Nanobody edits against an Hfq-related domain-containing protein from Cyanophyceae

The site on this Hfq-related domain-containing protein poses a mixed chemical problem. Small alanines and a few larger nonpolar side chains lie beside positively charged residues, polar side chains and stretches of backbone open to hydrogen bonding. A binder has to fill the nonpolar parts without leaving the polar ones unsatisfied. The binder here was a nanobody. All structures and effects below are computed: they are likely, but no experiment has confirmed them.

Target sequence: MAITDFDTSLPSIRQVQNLIKQAAALDFKLVTGDLIKGRILWQDPDCICVVDENSQQITIWKSAIAYFKSVNG

Starting nanobody sequence: QVQLVESGGGLVQSGDSLRLSCTASGRSISDYILGWYRQAPGKRRELVADIGTADNTYYADSVKGRFTISRDNTKDTVYLQMNSLKPEDTAVYYCNAVRIGESAQYWGKGTQVTVSS

Backbone model:
């Protein structure tokens, strides 16, 4: 049985890796219409975990994200 | 496993400055997102500022330009410099630490800041 590869050569994966290292502040717009504000703690092939502005850790399936962007400061 | 102890709170007048410190013991803070939250009576706890592992900072709109978060990894300490304090800044201020790559997070017990007019 094949295991899903976590391909670190993909630009999207590298972008998220760098955002985790920087602990960058991001806005996430979910396909549900919800807005989540926070910093990414970790990722795997299917998910990211975000700590939000209430210090709640939220695991989001990547497919549920419409887009995310940096909070310009 | 990580203990956080806040200090520097107190009673000050509007326009004054205070510097809060939060010292960690148990582990080096170099891999942690460090933050300051506050909670006023009858209100939800809100993020004031946090600082990432590469010193990327975020500030709530209500404090931007007045407060500065910083960290000193050699002392395992995060600071919040609070300038131009307003009565609206009155709250218990809590230190928070979350390690990148982990789910565990740690909270201090808080320090009271009271700003009188």
């Amino acid at each position: 049985m094949a295991i899903t590869d976590f391909d670190t050569s993909l630009p999207s994966i590298r972008q998220v890796q760098n955002l985790i290292k920087q602990a960058a502040a991001l806005d996430f717009k979910l396909v549900t219409g919800d807005l989540i504000k926070g910093r990414i703690l970790w990722q795997d092939p299917d998910c990211i975990c975000v700590v939000d502005e209430n210090s709640q850790q939220i695991t989001i399936w990547k497919s549920a994200i419409a887009y995310f962007k940096s909070v310009n400061g | 496993q990580v203990q956080l102890v806040e200090s520097g709170g107190g009673l000050v007048q509007s326009g004054d400055s205070l510097r809060l410190s939060c010292t960690a013991s148990g582990r080096s803070i170099s891999d942690y997102i460090l933050g300051w939250y506050r909670q006023a009576p009858g209100k939800r706890r809100e993020l004031v500022a946090d600082i990432g592992t590469a010193d990327n900072t975020y500030y709530a709109d209500s404090v931007k330009g007045r407060f500065t978060i910083s960290r000193d990894n050699t002392k395992d300490t995060v600071y919040l410099q609070m300038n131009s304090l307003k009565p609206e800044d009155t709250a218990v201020y809590y230190c928070n630490a979350v390690r990148i790559g982990e789910s565990a997070q740690y909270w201090g017990k808080g320090t009271q800041v009271t700003v009188s007019s």

Residues are numbered sequentially along each chain, not by an antibody scheme. In the starting model, binder Asp50 formed a salt bridge with target Arg39, and Ile33 packed against target Ala23 and Arg39. The side chain of Thr53 hydrogen-bonded to the backbone of target Lys21. In the third loop, Val98 packed on target Leu41, Ile100 on target Ile20, and Gln105 hydrogen-bonded to target Ser55. This design was the first baseline.

Trial 1. The edits were Ile51Glu, Asn96Arg and Ser103Ala. In the baseline, Ile51 only grazed target Arg39 and Asn96 only grazed target Ser55, while the backbone of Ser103 hydrogen-bonded to target Gln57. With the three edits together, the predicted hold of the binder on the target loosened greatly, so the baseline stood. No reliable placement emerged from the model, and so there were no new contacts to read. Alanine still has the backbone that made the Gln57 bond, so the contacts do not explain the loss, and no single edit can be blamed.

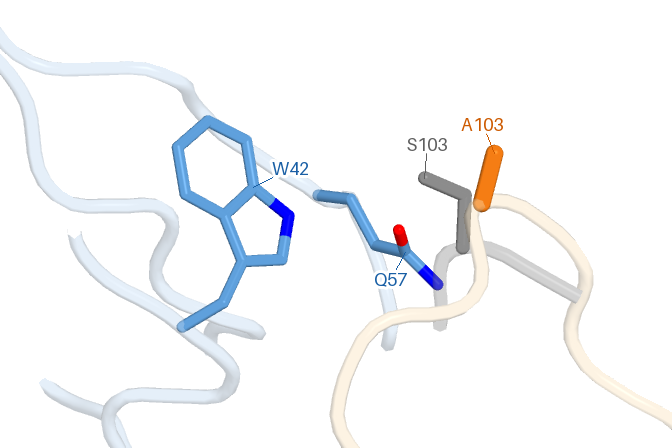
Ser103Ala laid onto the earlier design's pose, with the old side chain in gray, the new one in orange, and target Trp42 and Gln57 in blue. In every panel, a dashed line is a polar contact in that particular model; the description keeps to bonds found in a majority of the models.

Trial 2. Thr53Ile was the only edit. The side chain of Thr53 had hydrogen-bonded to the backbone of target Lys21. Relative to the baseline, Thr53Ile was predicted to weaken the association with the target severely, and it was not kept. The model could not place the edited binder with confidence. The likely reason is polarity: isoleucine has no hydroxyl with which to replace the lost hydrogen bond.

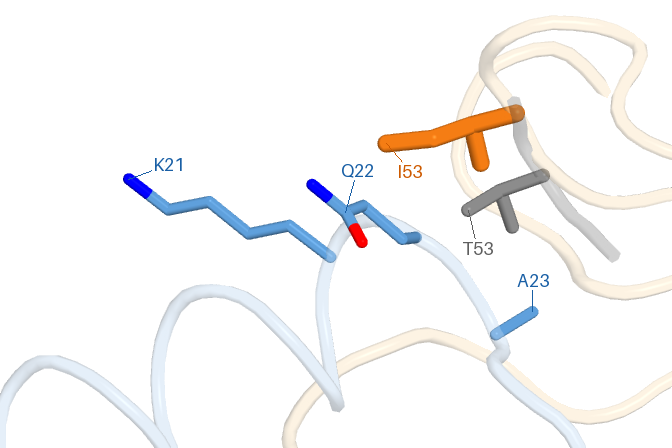
Thr53Ile beside target Lys21, Gln22 and Ala23.

Trial 3. The edits were Gly52Asp, Asn56Ser and Ser103Tyr. Gly52 lay at the edge of target Gln22, Ala23 and Arg39. Asn56 and Ser103 each used their backbone, the first to hydrogen-bond to target Arg39 and the second to target Gln57. Had these edits gone ahead, the baseline would have remained by far the better binder of the target, by prediction. It was therefore retained. The pose was too uncertain to show replacement contacts. The bulk of tyrosine at 103 may have been hard to fit, though the other two edits could equally have done the harm.

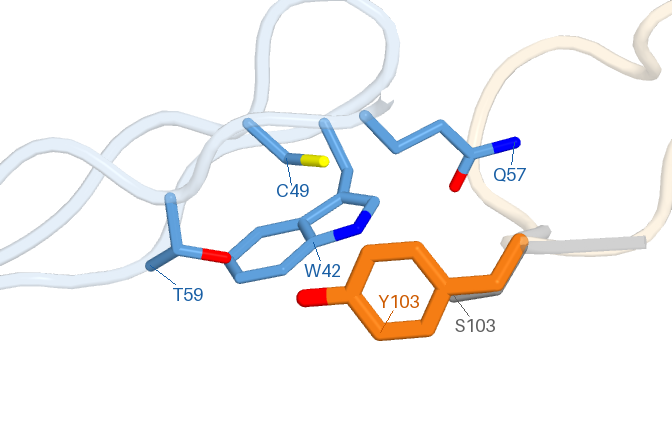
Ser103Tyr laid onto the earlier design's pose, near target Trp42, Cys49, Gln57 and Thr59.

Trial 4. Ala54Tyr was tried alone. Ala54 had only skimmed target Lys21 and Gln22. With Ala54Tyr, the hold of the binder on the target was predicted to tighten, and the edit was carried into a new baseline. Tyr54 packed against both Lys21 and Gln22. Elsewhere, the side chain of Asn56 gained a hydrogen bond to the backbone of target Gln22, and Gln105 now also packed on target Ser55. The larger aromatic side chain probably helped by covering surface that alanine was too small to reach.

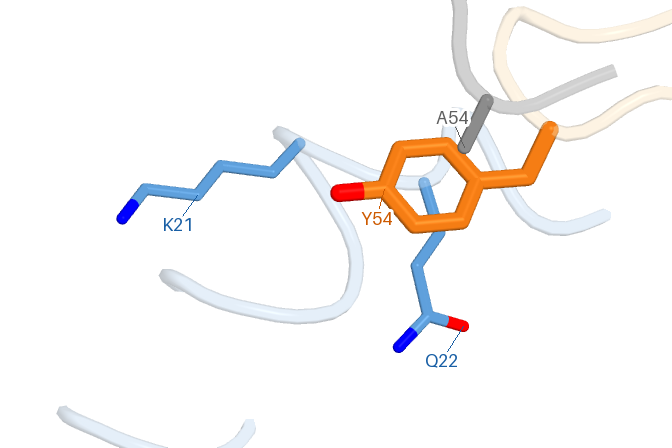
Ala54Tyr beside target Lys21 and Gln22.

Trial 5. The edits were Ile33His, Ile51Leu and Ser103Ala. Ile33 packed on target Ala23 and Arg39, Ile51 made slight contact with Arg39, and the backbone of Ser103 bonded to target Gln57. Relative to the baseline, this combination was predicted to weaken the association with the target by a wide margin, and Tyr54 went forward without it. The model gave no dependable arrangement at the interface. Histidine is more polar than isoleucine and may suit the contact with Ala23 less well, but the edits were not separated.

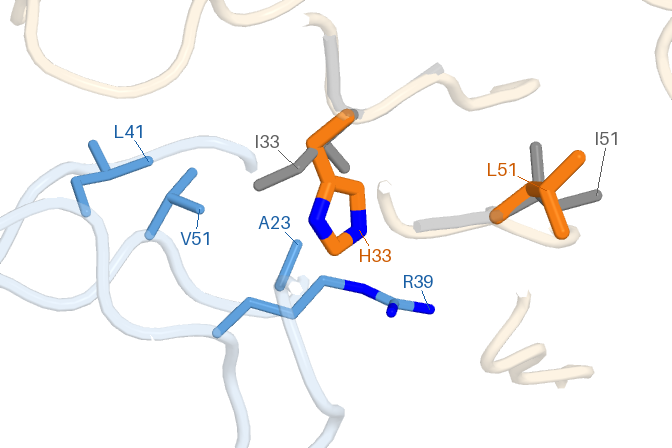
Ile33His and Ile51Leu laid onto the earlier design's pose, near target Ala23, Arg39, Leu41 and Val51.

Trial 6. The edits were Gly52Glu, Tyr58Glu and Ser103Leu. Gly52 sat close to target Gln22, Ala23 and Arg39 with little real contact. Tyr58 hydrogen-bonded to target Glu53 and packed on target Val71, and the backbone of Ser103 reached target Gln57. If these edits had gone ahead, the baseline would have stayed much the better binder of the target, according to the model. It was left unchanged. No trustworthy pose was found. One plausible cause is charge, since Tyr58Glu would bring a second negative side chain towards target Glu53.

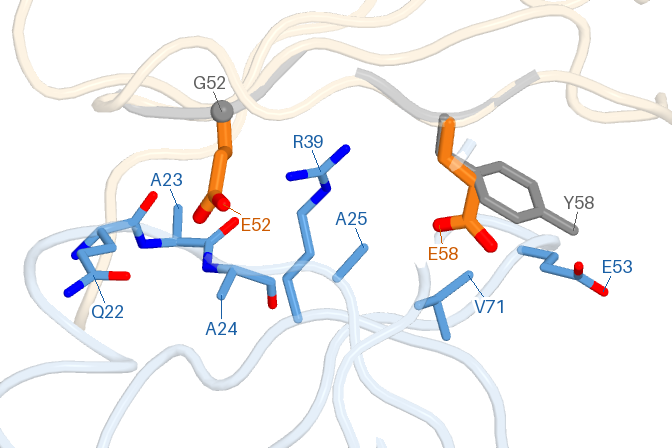
Tyr58Glu and Gly52Glu laid onto the earlier design's pose, near target Gln22, Ala23, Ala24, Ala25, Arg39, Glu53 and Val71.

Trial 7. The edits were Thr53Pro, Tyr54Ala and Gln105Met. The side chain of Thr53 hydrogen-bonded to the backbone of target Lys21 and Gln22, and Tyr54 packed on those same two residues. Gln105 hydrogen-bonded to both the backbone and the side chain of target Ser55, and packed on it. With these edits, the hold of the binder on the target was predicted to loosen, plainly but less drastically than in the earlier setbacks. The baseline was kept. The new interface could not be resolved. Each edit gave up polar groups or contact area, which probably contributed, in shares that remain unknown.

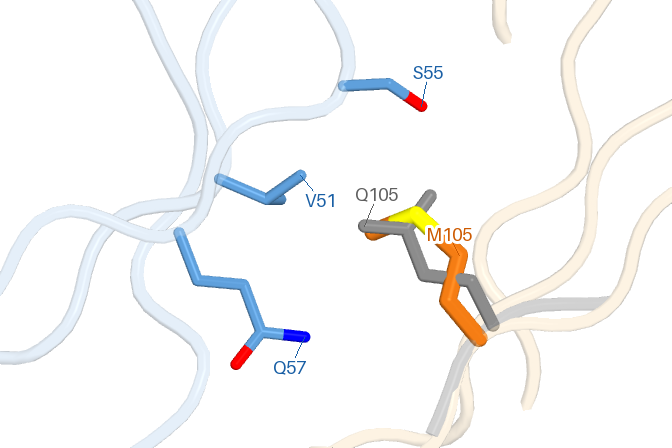
Gln105Met beside target Val51, Ser55 and Gln57.

Trial 8. The edits were Tyr54Phe, Asn56Gln and Val98Ala. Tyr54 packed on target Lys21 and Gln22, and Val98 on target Leu41. The side chain of Asn56 hydrogen-bonded to the backbone of Gln22 and to Arg39, and its backbone also bonded to Arg39. Relative to the baseline, the three edits were predicted to weaken the association with the target severely, so none was adopted. The model offered no settled contacts. Val98Ala would leave less nonpolar surface against Leu41, a possible but unisolated cause.

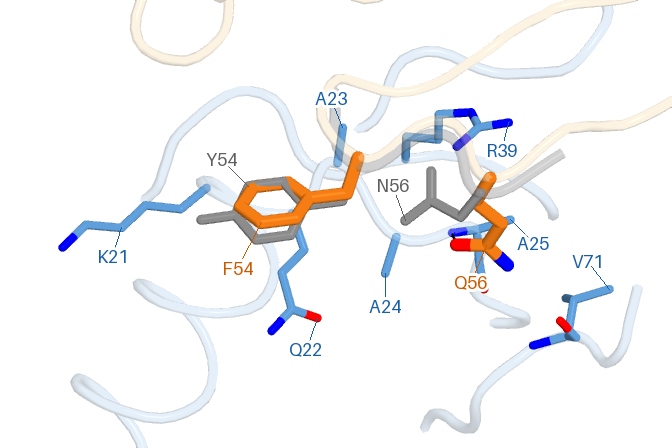
Asn56Gln and Tyr54Phe near target Lys21, Gln22, Ala23, Ala24, Ala25, Arg39 and Val71.

Trial 9. The edits were Ile51Val and Glu102Leu. Ile51 brushed target Arg39, and Glu102 came only marginally near target Leu41 and Gln57. Had both gone ahead, the baseline would have been far the better binder of the target, by prediction, and it was retained. The binder's position became uncertain. Neither old residue made a substantial contact, so the interface does not explain the size of the loss.

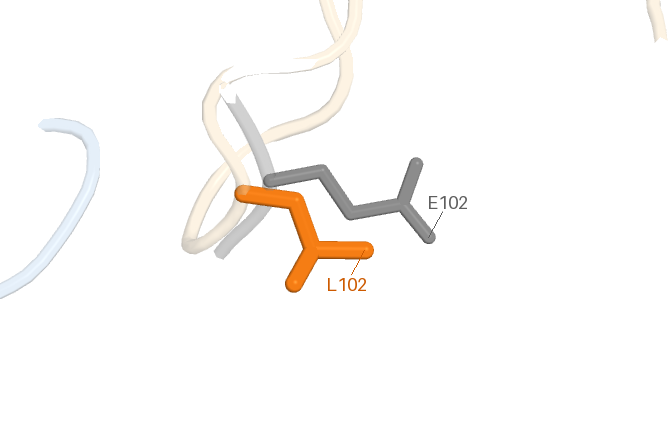
Glu102Leu laid onto the earlier design's pose, with no target residue close enough to be drawn.

Trial 10. The edits were Asp50Phe and Tyr54Arg. Asp50 formed a salt bridge with target Arg39, packed on it and hydrogen-bonded to it through its backbone. Tyr54 packed on target Lys21 and Gln22. With both edits, the predicted hold of the binder on the target loosened greatly, and the baseline was unchanged. No firm pose remained. Phenylalanine has no charge to pair with Arg39, which is a likely reason, although Tyr54Arg may have added to the damage.

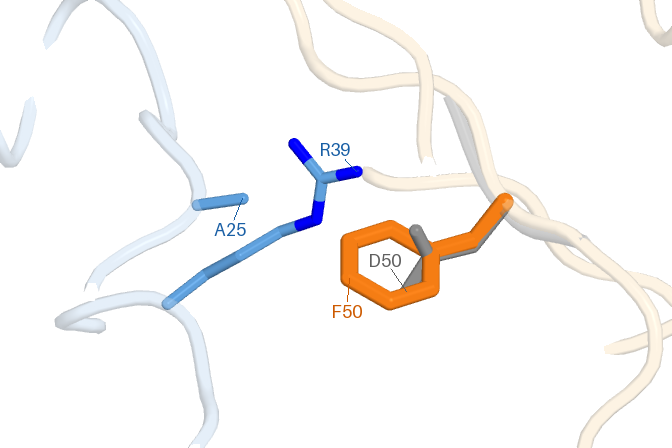
Asp50Phe laid onto the earlier design's pose, near target Ala25 and Arg39.

Trial 11. Thr53Val was the single edit. The side chain of Thr53 hydrogen-bonded to the backbone of target Lys21 and Gln22. Relative to the baseline, Thr53Val was predicted to weaken the association with the target markedly, and threonine was kept. The modelled interface was again unresolved. Valine is close to threonine in size but lacks the hydroxyl, so the lost hydrogen bonding is the likely reason.

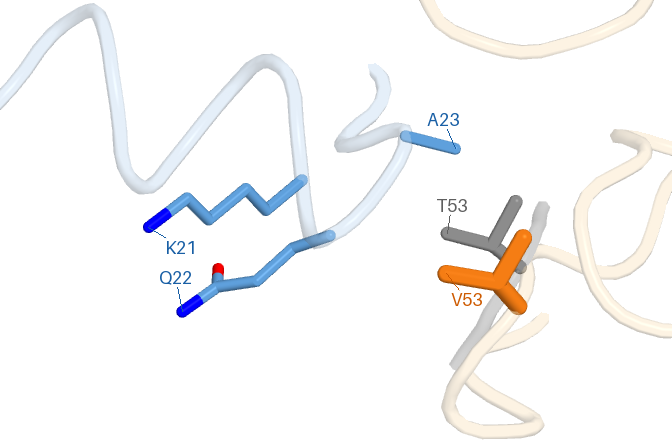
Thr53Val beside target Lys21, Gln22 and Ala23.

Trial 12. The edits were Tyr58Leu and Ser103Gly. Tyr58 hydrogen-bonded to target Glu53 and packed on target Val71, while the backbone of Ser103 bonded to target Gln57. If the pair went ahead, the baseline would be outperformed by a wide margin as a binder of the target, the model predicted. Both edits entered a new baseline. Leu58 packed on target Ala25, and Gly103 kept the backbone bond to Gln57. Asn96 gained a hydrogen bond to target Ser55, while Gln105 lost its packing there. A compact nonpolar side chain probably suits Ala25, but the gain belongs to the pair.

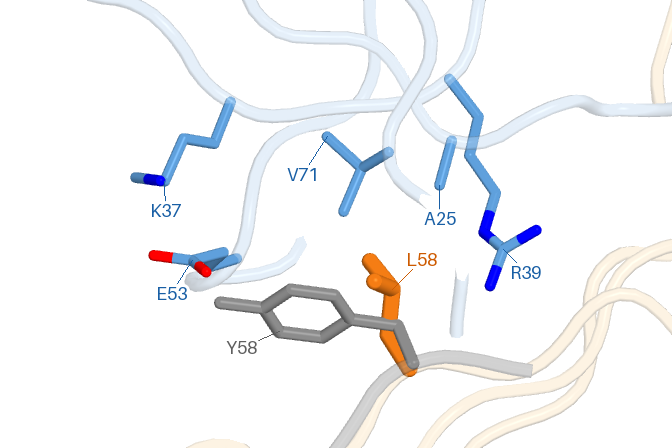
Tyr58Leu near target Ala25, Lys37, Arg39, Glu53 and Val71.

Trial 13. The edits were Asp55Gly, Asn56Asp and Glu102Asp. Asp55 and Glu102 had no steady target contact. The side chain of Asn56 hydrogen-bonded to the backbone of target Gln22 and to Arg39, and its backbone also bonded to Arg39. With these edits, the hold of the binder on the target was predicted to tighten, and all three were carried forward. Asp56 kept the backbone bond to Arg39, packed on target Ala24, and used its side chain to hydrogen-bond to the backbone of Ala25 and to Asn72. The backbone of Thr57 also bonded to Asn72. A short, charged side chain seems to suit this polar loop, though the edits were not tested apart.

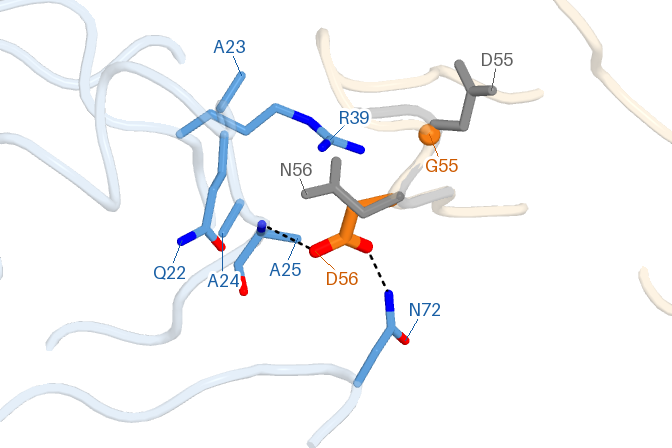
Asn56Asp and Asp55Gly near target Gln22, Ala23, Ala24, Ala25, Arg39 and Asn72.

Trial 14. The edits were Asp50Asn and Gly52Ser. Asp50 held its salt bridge with target Arg39, and Gly52 sat lightly against target Gln22, Ala23 and Arg39. Relative to the baseline, the pair was predicted to weaken the association with the target severely, so neither was kept. Here the new contacts were visible. Asn50 still hydrogen-bonded to Arg39. Ser52 bonded to the backbone of Gln22 and packed on Ala23, and Tyr37 bonded to the backbone of Glu53. In exchange, Thr53 lost its bond to the backbone of Gln22 and its packing on Ala23, and Asp56 no longer packed on Ala24. Losing the charge pair with Arg39 probably cost more than the new polar contacts returned.

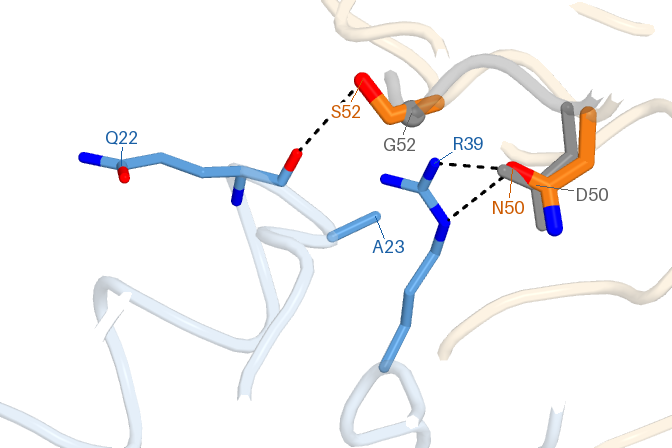
Gly52Ser and Asp50Asn near target Gln22, Ala23 and Arg39.

Trial 15. Gln105Arg was tried alone. The side chain of Gln105 hydrogen-bonded to both the backbone and the side chain of target Ser55. If Gln105Arg went ahead, the baseline would be roughly matched as a binder of the target, by prediction, and glutamine was retained. Arg105 kept the bond to the backbone of Ser55 but lost the one to its side chain. The surviving bond may be enough at this position.

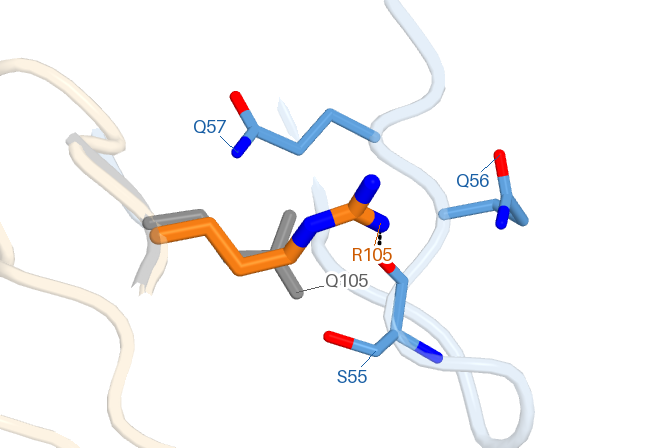
Gln105Arg beside target Ser55, Gln56 and Gln57.

Trial 16. The edits were Gly52Asp, Asp56Tyr and Gly101Leu. Gly52 had only light contact with target Gln22, Ala23 and Arg39. Asp56 packed on target Ala24, bonded to Asn72 and the backbone of Ala25 through its side chain, and bonded to Arg39 through its backbone. Gly101 shared a backbone-to-backbone hydrogen bond with target Leu41. With the three edits, the predicted hold of the binder on the target loosened greatly, and the baseline stood. No convincing pose was recovered. Tyrosine is much bulkier than aspartate and uncharged, so it may not fit the same role, but the other edits confound this reading.

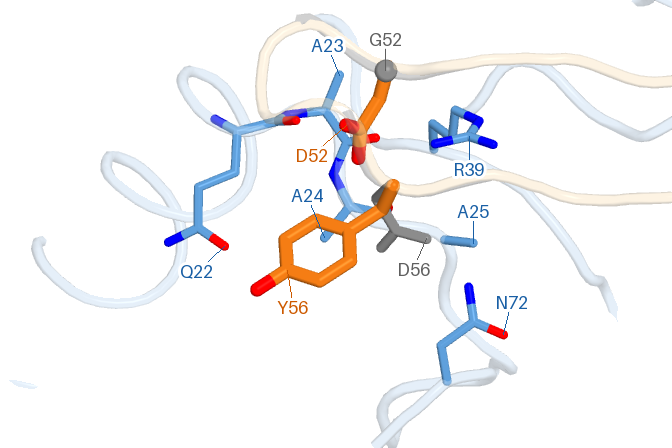
Asp56Tyr and Gly52Asp laid onto the earlier design's pose, near target Gln22, Ala23, Ala24, Ala25, Arg39 and Asn72.

Trial 17. The edits were Gly52Ser, Gly101Tyr and Asp102Tyr. Gly52 lay lightly beside target Gln22, Ala23 and Arg39, Gly101 bonded backbone to backbone with target Leu41, and Asp102 had no steady contact. Relative to the baseline, the set was predicted to weaken the association with the target by a wide margin, and it was not adopted. The model gave no clear interface. Bulk at Gly101, close against Leu41, is one possible cause among the three edits.

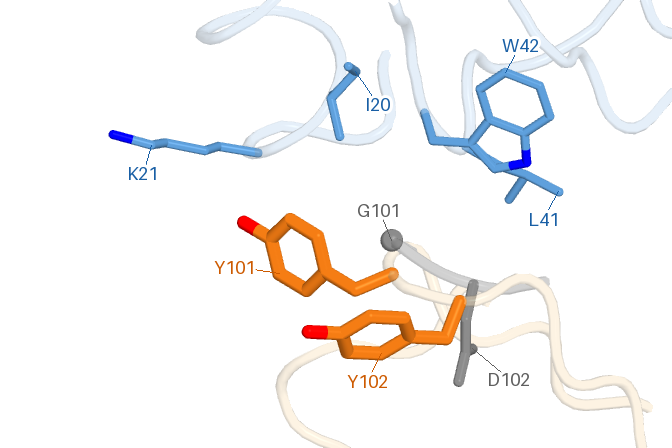
Gly101Tyr and Asp102Tyr laid onto the earlier design's pose, near target Ile20, Lys21, Leu41 and Trp42.

The best design overall was the baseline set in trial 13. It carried Ala54Tyr, Asp55Gly, Asn56Asp, Tyr58Leu, Glu102Asp and Ser103Gly, and was predicted to bind far better than the starting nanobody.

Final nanobody sequence: QVQLVESGGGLVQSGDSLRLSCTASGRSISDYILGWYRQAPGKRRELVADIGTYGDTLYADSVKGRFTISRDNTKDTVYLQMNSLKPEDTAVYYCNAVRIGDGAQYWGKGTQVTVSS

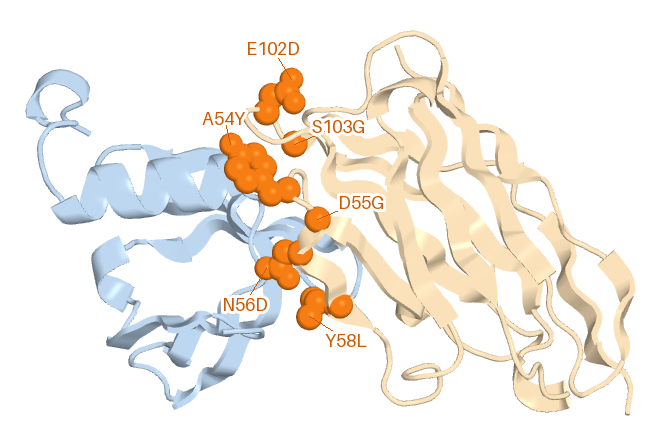
The whole final complex, with the target in pale blue, the binder in pale orange, and the side chains that differ from the start as orange spheres.

What this target wants from a binder, as far as the predictions favor anything, is a second loop that combines charge, a hydroxyl and well-placed nonpolar surface. Position 50 favors aspartate, paired with target Arg39; both replacements lost badly, though each had company. Position 53 has the clearest requirement: threonine, whose side chain bonds to the backbone of Lys21 and Gln22. Isoleucine and valine each failed there alone. Position 54 favors a large aromatic such as tyrosine over Lys21 and Gln22, a gain seen in isolation. Aspartate at 56 and leucine at 58 look favorable near the alanine loop, but both arrived with other edits.

In the third loop, Val98 and Ile100 supply nonpolar contacts to Leu41 and Ile20, and the backbones of residues 101 and 103 bond to Leu41 and Gln57. Glycine is the safer choice at both, since every larger residue tried at 101, and alanine, tyrosine and leucine at 103, appeared only in losing combinations. Position 105 tolerates glutamine or arginine, both able to bond to the backbone of Ser55.

The predictions advise against removing the charge at 50 or the hydroxyl at 53, and against placing a negative charge at 58 near Glu53. They also urge caution with any side chain at Gly52, where aspartate, glutamate and serine all featured in losing sets, though never alone.